User: How does a small protein grip a site made of an exposed strand beside a helix, where backbone hydrogen-bonding groups and greasy side chains lie among charges? The target is the Cys-tRNA(Pro)/Cys-tRNA(Cys) deacylase YbaK.

Target sequence: MHPMFDRLVALLDARSASYRVLMHDAEGQSARVAEIRGTEPGQGAKAMLCSLKGQAEPYALVILPGDQKLDMKKVGAALGGKKAELVKAETAMELTGCRIGAIPPFVFDERIQLIVDPALTTRYAEIAFNAGRLDASMVLDTKDYLAIAMPRLLDISQA

Starting minibinder: MEEELKKAFEEFQKIGVEIWFPNEKNVLVVIRFPKGVSSEEKREIFEKVFEFMEKIRKERKKQ

This is the structural model for those sequences.
Amino acid sequence: MHPMFDRLVALLDARSASYRVLMHDAEGQSARVAEIRGTEPGQGAKAMLCSLKGQAEPYALVILPGDQKLDMKKVGAALGGKKAELVKAETAMELTGCRIGAIPPFVFDERIQLIVDPALTTRYAEIAFNAGRLDASMVLDTKDYLAIAMPRLLDISQA
Amino acid sequence: MEEELKKAFEEFQKIGVEIWFPNEKNVLVVIRFPKGVSSEEKREIFEKVFEFMEKIRKERKKQ
Repeated sequence: MHPMFDRLVALLDARSASYRVLMHDAEGQSARVAEIRGTEPGQGAKAMLCSLKGQAEPYALVILPGDQKLDMKKVGAALGGKKAELVKAETAMELTGCRIGAIPPFVFDERIQLIVDPALTTRYAEIAFNAGRLDASMVLDTKDYLAIAMPRLLDISQA
Repeated sequence: MEEELKKAFEEFQKIGVEIWFPNEKNVLVVIRFPKGVSSEEKREIFEKVFEFMEKIRKERKKQ
């Protein structure tokens, strides 16, 4: 069992969210997993864990459409600094309990801010993401996602 | 599709679970629950589907 997957099911069920589960071959790359799921690339909630360059805390889990690229200067500004960088895979696993590519667009640790690009939440009625496992995804109603996750909404993608 | 997989899905479908295969070349299982399925029942169904899919993957690697 994967603790993050179980946590998400419990959270979504407690909130009566509209979702379905997709079980598939393991895949963590946004474009490849969108093909496997049969979803649009921009429908995928790409999750990247960041901090200010050269620092540990504060952390941000930044979420953007799977067909867009992250802007590290915008993330840095959101964290009160100049430029952000990706957290190392080992640290990301320690903070989230998930491998890179399996991190869902939810935060359960007070050290981590959840920042979501509105481009993800305004284009599709449903979003798709890996649910703590590389071989399982969820497709979740976007309004339900916003009501449950209550993210900080900021434009963090490259133009 | 494997005969064992079909039997497992038929059992889940008896309690109203929607299960389908959008892509015949890859193992992709989509699961949607009706209202009224308990969290315990969902967990048991997920566990059985994960175990079955792991068995299929192992069988394919041996080939």

Expert: Every structure and binding outcome here is a computational prediction, not a measurement. The starting binder lays its second strand along target Val21 and Met23, while its second helix covers Phe5, Val9 and Met23 and reaches the acidic Asp13 and Asp25. Each variant makes substitutions in the reference, meaning the best binder so far.

User: Binder Val29 and Ile31 form backbone hydrogen bonds with target Met23 and Val21, respectively, and Ile31 also rests against Met23. Is binding impaired by V29I with I31F?

Expert: No, it's predicted to be preserved, and the reference stays. Both hydrogen bonds survive, and Phe31 still meets Met23. Strand pairing uses the main chain, which probably explains why larger hydrophobic side chains can be accommodated.

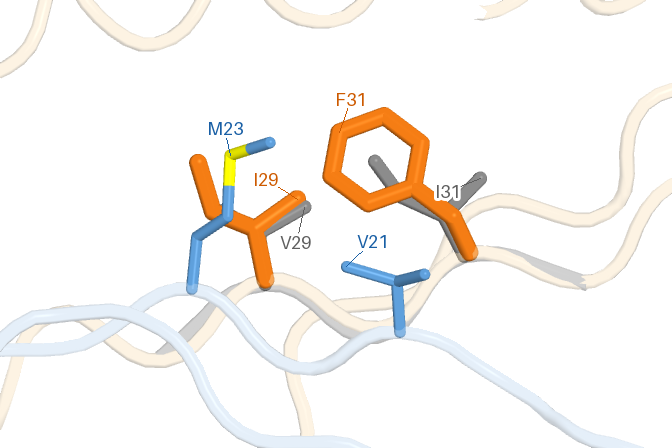
V29I and I31F beside target Val21 and Met23, with old side chains gray, new ones orange and target residues blue. Here and below, any dashes link polar atoms that lie close in one sampled model; the text counts only contacts that most of the models share.

User: Binder Phe46 sits against target Phe5, Val9, Val21 and Met23, while Glu54 has no lasting contact. Would F46R with E54Y be a step backward?

Expert: Yes, predicted binding worsens sharply, and no reliable bound arrangement emerges. Forcing a charge into that hydrophobic patch is the likely cost, though E54Y may contribute.

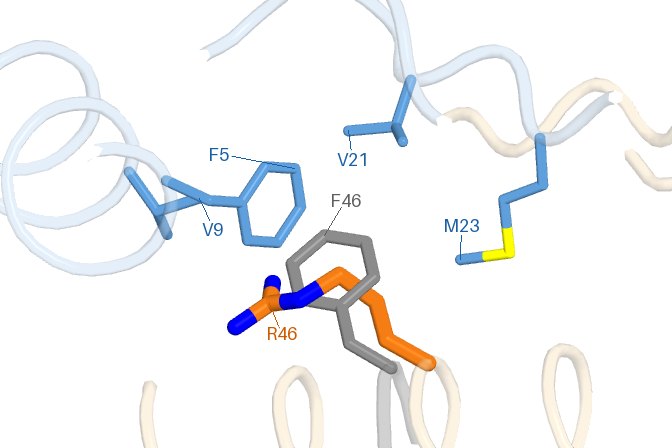
F46R with target Phe5, Val9, Val21 and Met23.

User: Binder Lys42 forms a salt bridge with target Asp13. How would K42R, together with F46Y at the hydrophobic patch, change the interaction?

Expert: It likely wouldn't change it, so neither is kept. Arg42 maintains the salt bridge, and Tyr46 covers the same patch while also reaching target Met1. Each retains what seems to matter: a positive charge and an aromatic ring.

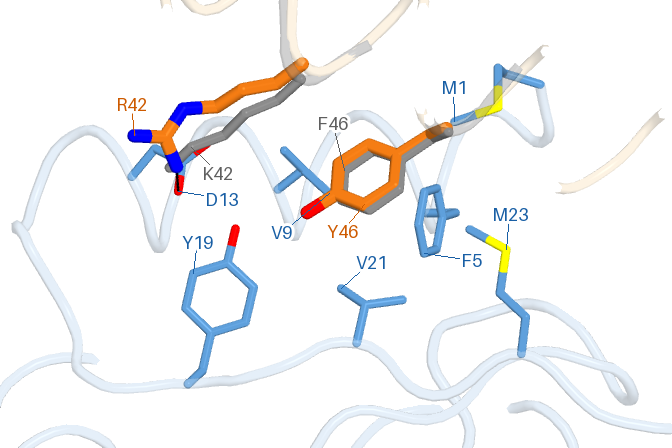
K42R and F46Y near target Met1, Phe5, Val9, Asp13, Val21 and Met23.

User: Binder Ser39 only grazes target Asp13, the partner of Lys42. Where does the S39T, K42R variant land relative to the reference?

Expert: On par in the predictions, and it isn't adopted. Thr39 makes no persistent contact, while Arg42 again pairs with Asp13. Either long, basic side chain appears to serve.

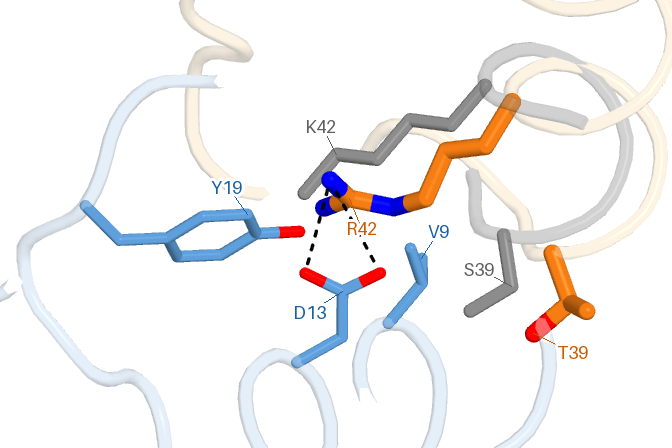
S39T and K42R near target Val9, Asp13 and Tyr19.

User: Next to Phe46 and its patch, binder Glu47 brushes target Met1. Is F46Y with E47G harmful or helpful to the complex?

Expert: Neither; it's modelled as roughly neutral, leaving the reference unchanged. Tyr46 again adds Met1 to the patch, and Gly47 has no stable contact. Glycine usually destabilizes helices, but no net penalty shows here.

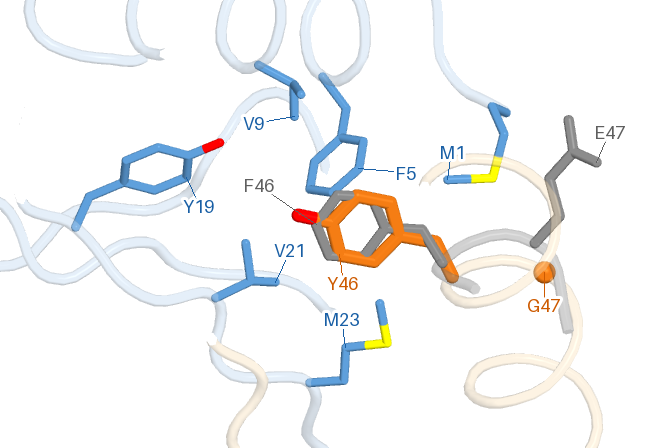
F46Y and E47G near target Met1, Phe5, Val9, Val21 and Met23.

User: Binder Val49 touches target Met23. Arg57 hydrogen-bonds to the target's His24 backbone and forms salt bridges with Asp25 and Asp135. Would V49Y with R57V help or hurt?

Expert: Hurt, according to the prediction. Tyr49 still touches Met23, but Val57 loses hold of the target. A short, uncharged side chain cannot replace those polar links, which plausibly explains the decline, although the tyrosine's share is unknown.

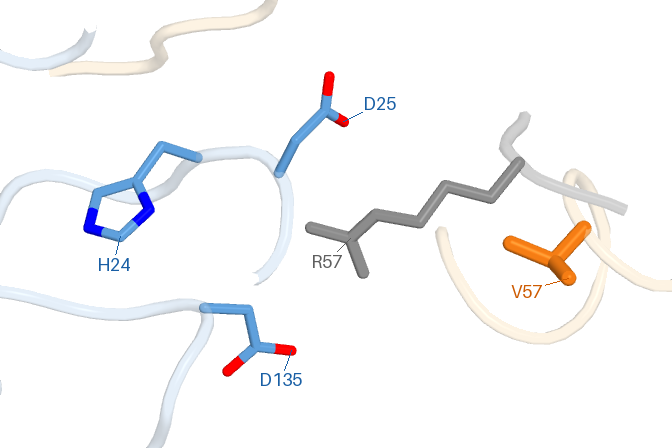
R57V with target His24, Asp25 and Asp135.

User: Binder Arg32 lies against target Arg20, and Lys42 pairs with Asp13. Is binding impaired by R32D with K42N?

Expert: Yes, it's predicted to be severely impaired, with no trustworthy placement of the binder. Asparagine lacks lysine's charge and reach, and aspartate is short and poorly suited to strands. Either could be responsible.

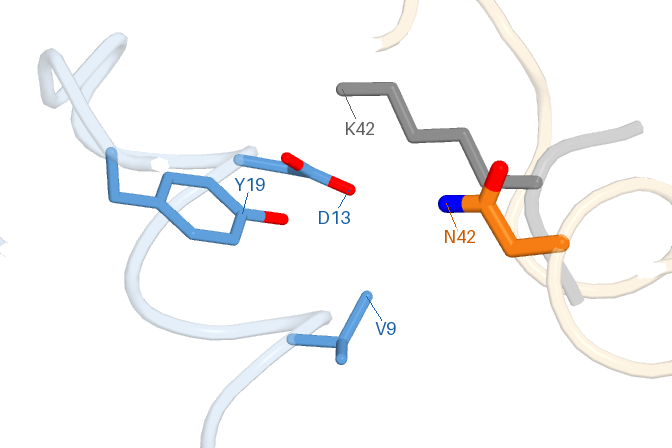
K42N with target Val9, Asp13 and Tyr19.

User: Binder Ile31 pairs with target Val21, and both it and Phe46 touch Met23. Would I31A with F46D be a step backward?

Expert: Yes, a large one in the modelling, which finds no convincing complex. Alanine removes hydrophobic bulk and aspartate brings charge to a greasy surface, so together they probably undo the core of the interface.

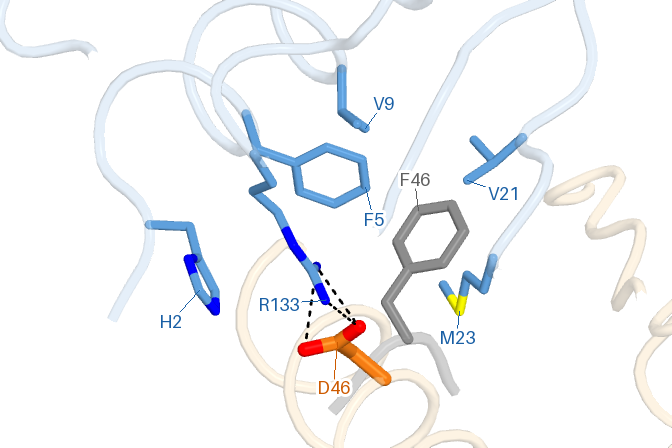
F46D with target Phe5, Val9, Val21 and Met23.

User: How would R32M with E47D change the interaction, given that binder Arg32 leans on target Arg20 and Glu47 just skims Met1?

Expert: Predicted binding hardly moves, and the reference stands. Met32 still lies against Arg20, while Asp47 has no consistent partner. Position 32 apparently needs no positive charge to make its contact.

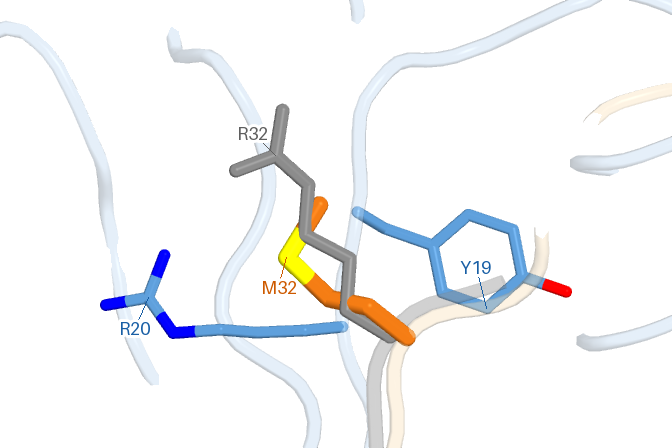
R32M with target Tyr19 and Arg20.

User: Binder Leu28 touches target Leu22 and Arg37, while Ile31 pairs with Val21 and touches Met23. Where does the L28F, I31E variant land?

Expert: Below the reference, as computed. The binder strand slips by one residue: Phe28 takes over the backbone bond to Met23, Val30 takes the one to Val21, and Glu31 is left grazing Arg20. The slip may spare glutamate a hydrophobic setting, but neither substitution is tested alone.

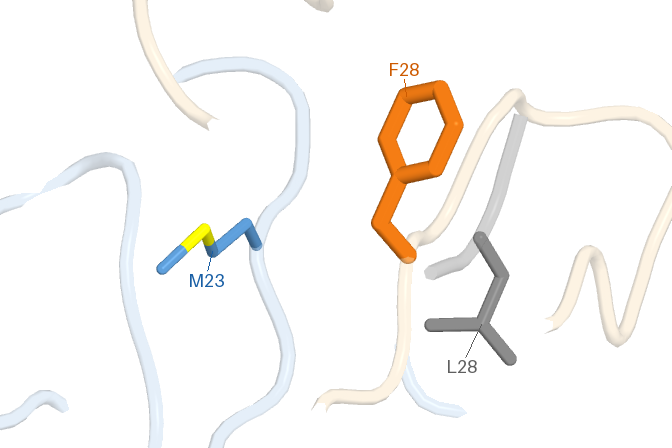
L28F with target Met23, the old binder overlaid on the new pose.

User: Binder Val27 lightly brushes target Met23, His24 and Asp25, and Arg32 rests on Arg20. Is V27L with R32E harmful or helpful?

Expert: Helpful, by prediction, and this variant becomes the reference. Leu27 stays marginal and Glu32 still lies against Arg20, so the contacts don't explain the gain. Opposite charges may suit each other better than two arginines, but no salt bridge appears, and Leu27 could contribute.

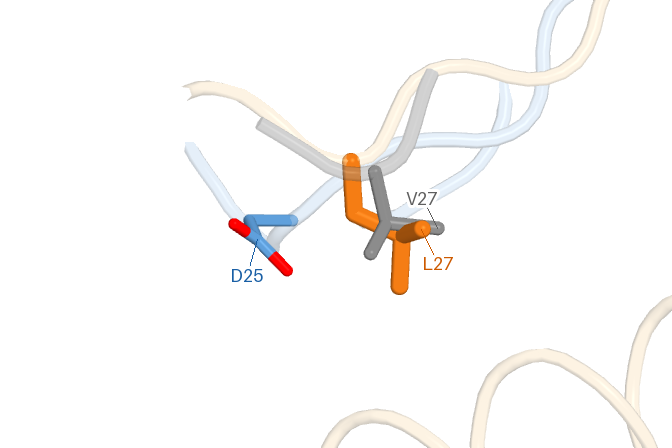
V27L with target Asp25.

User: In this reference, binder Val29 bonds to the backbone of target Met23, and Phe50 touches Arg133. Would V29A with F50R help or hurt?

Expert: They're predicted to help, and both are carried forward. Ala29 keeps the backbone bond, and Arg50 lies against Met23. Yet Arg50 also sits near the like-charged Arg133, while binder Leu28 loses target His24 and Phe46 loses Met23. These contacts offer no clear reason for the improvement.

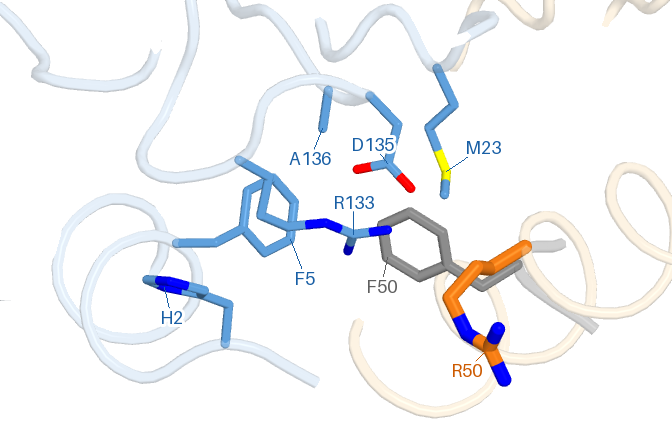
F50R with target Phe5, Met23, Arg133 and Asp135.

User: Binder Leu28 now touches target Leu22, and Ala29 pairs with Met23. Is binding impaired by L28R with A29R?

Expert: Yes, heavily, in a prediction that yields no dependable docking. Adjacent arginines bring bulk and charge to a largely hydrophobic stretch near target Arg37, which may disrupt strand pairing.

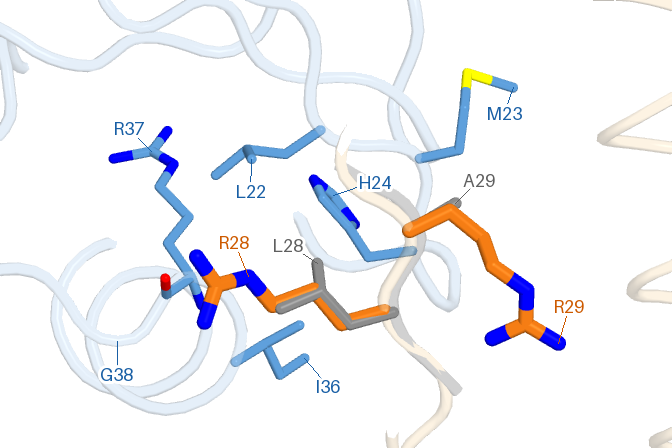
L28R and A29R near target Leu22, Met23, His24, Ile36 and Arg37.

User: Would A29W with K42N be a step backward, with binder Ala29 bonded to target Met23 and Lys42 bridging to Asp13?

Expert: Yes, predicted binding falls steeply, and the binder's position becomes uncertain. Tryptophan may be too large where alanine, valine and isoleucine fit. K42N has now appeared in two such collapses, which makes the lost charge suspect without isolating it.

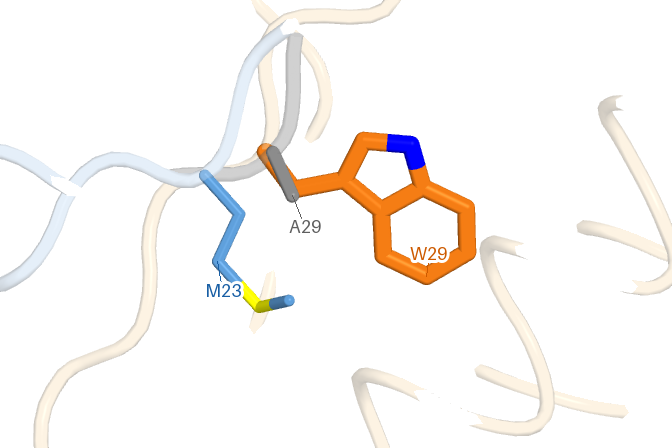
A29W with target Met23.

User: Binder Phe46 currently covers target Phe5, Val9 and Val21, and Met53 touches Met23 and His24. How would F46I with M53W change the interaction?

Expert: It would be expected to weaken it greatly. Ile46 touches Met1 and Phe5 but misses Val9 and Val21, while Trp53 keeps only His24. Hydrophobicity alone seems insufficient: the aromatic ring's reach and methionine's flexibility may both matter.

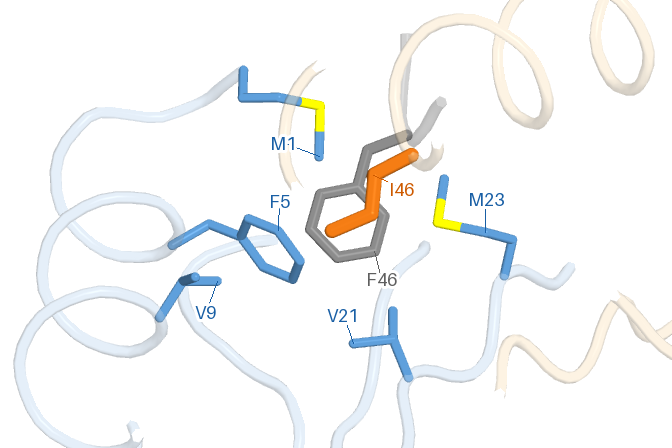
F46I with target Met1, Phe5, Val9, Val21 and Met23.

User: With binder Leu28 against target Leu22 and Ala29 paired with Met23, where does the L28V, A29V variant land?

Expert: Above the reference in the predictions, so it takes over. Val28 nestles against Leu22, His24 and Ile36, Val29 retains the backbone bond, and binder Val30 regains contact with target Arg20. Branched valines favor an extended backbone, so the pair may steady the strand while improving its fit.

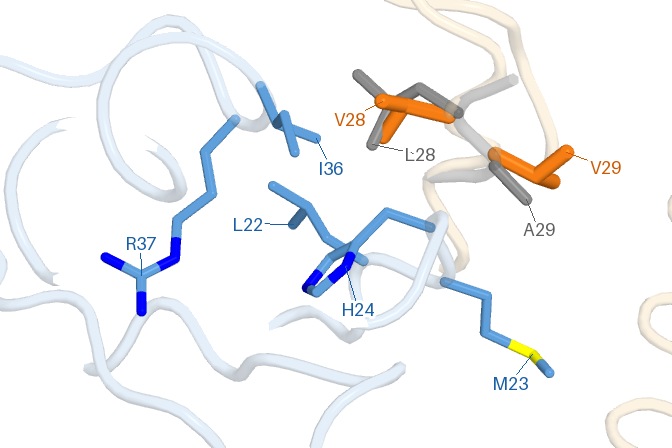
L28V and A29V near target Leu22, Met23, His24 and Ile36.

User: Binder Phe33 has no regular target contact, while Met53 touches target Met23 and His24. Is F33N with M53V harmful or helpful?

Expert: Very harmful, as modelled. Asn33 gains a hydrogen bond to target Asp13 and touches Tyr19, but Val53 falls out of contact. Valine is probably too short, and Phe33 may have a role in supporting the binder's own fold.

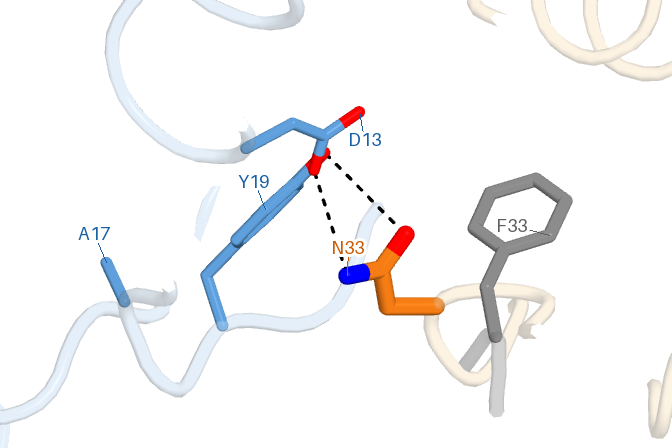
F33N with target Asp13, Ala17 and Tyr19.

User: Binder Asn26 touches target Ile36, and Val30 lies across Arg20 and Leu22. Would N26P with V30T help or hurt?

Expert: Hurt, the prediction says. Pro26 keeps Ile36, but Thr30 retains only Arg20, and binder Val28 loses target His24. Threonine's hydroxyl may suit this surface less well than valine's methyl, or proline may distort the loop.

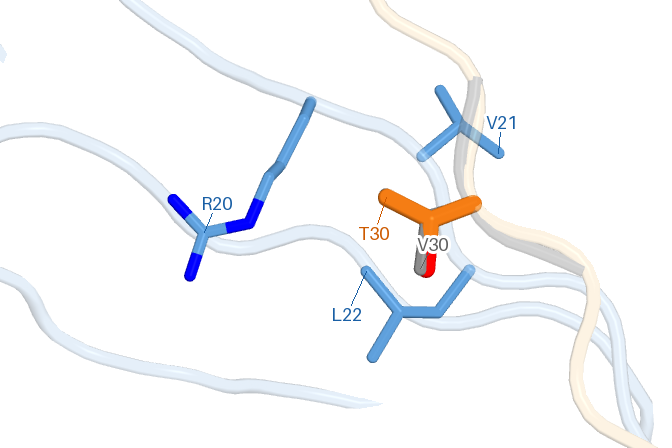
V30T with target Arg20, Val21 and Leu22.

User: Is binding impaired by V30T with F33N, changing the binder valine on target Arg20 and Leu22 along with the phenylalanine that has no regular contact?

Expert: Yes, greatly impaired in the prediction. Thr30 keeps both neighbors this time, and Asn33 again reaches Asp13 and Tyr19. However, binder Val28 loses target His24 and Ile36, while binder Pro22 and Asn23 meet the target around Glu35 to Gly38. Both variants with F33N fare very poorly, hinting that Phe33 helps hold the binder's shape, though neither isolates it.

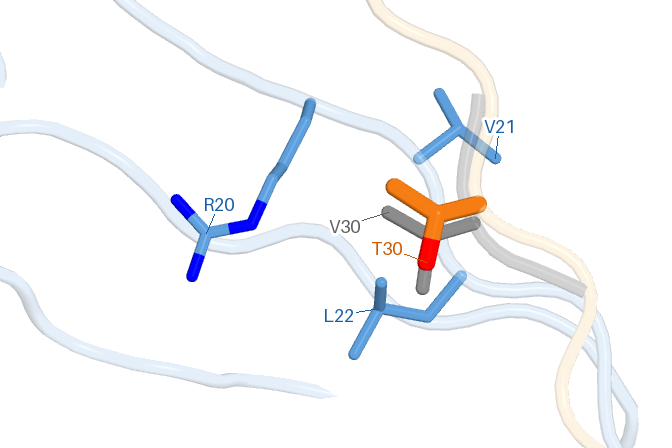
V30T with target Arg20, Val21 and Leu22.

User: Which design is best overall?

Expert: The reference established by L28V and A29V. It differs from the start by V27L, L28V, R32E and F50R, with position 29 back to valine. It is predicted to bind far better than the starting design, with a confidently modelled interface.

Final sequence: MEEELKKAFEEFQKIGVEIWFPNEKNLVVVIEFPKGVSSEEKREIFEKVREFMEKIRKERKKQ

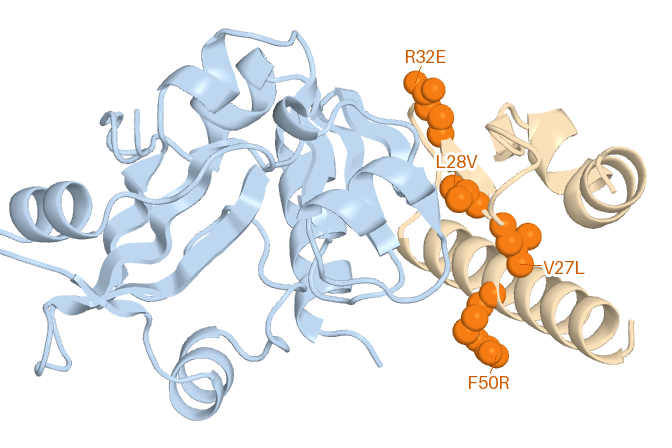
The whole final complex, with the target pale blue, the binder pale orange and side chains that differ from the start as orange spheres.

User: What does this target want from a binder?

Expert: The predictions favor a strand whose positions 29 and 31 pair with the backbone of target Met23 and Val21. Small to medium aliphatic side chains suit 29, and isoleucine or phenylalanine suits 31. Valines at 28 and 30 cover target Leu22, and glutamate at 32 sits beside target Arg20.

On the binder's helix, they favor an aromatic ring at 46 over target Phe5, Val9, Val21 and Met23, and methionine at 53 against Met23 and His24. Basic residues border this core: lysine or arginine at 42 for target Asp13, Arg43 for Asp6 and Arg57 for Asp25. Positions 39 and 47 appear more forgiving.

Since the substitutions come in pairs, individual blame remains an inference. Still, the predictions argue against charge at 31 or 46, arginine or tryptophan at 29, threonine at 30, removing the positive charge at 42 or 57, and replacing Met53 or Phe33, even though Phe33 has no steady hold on the target.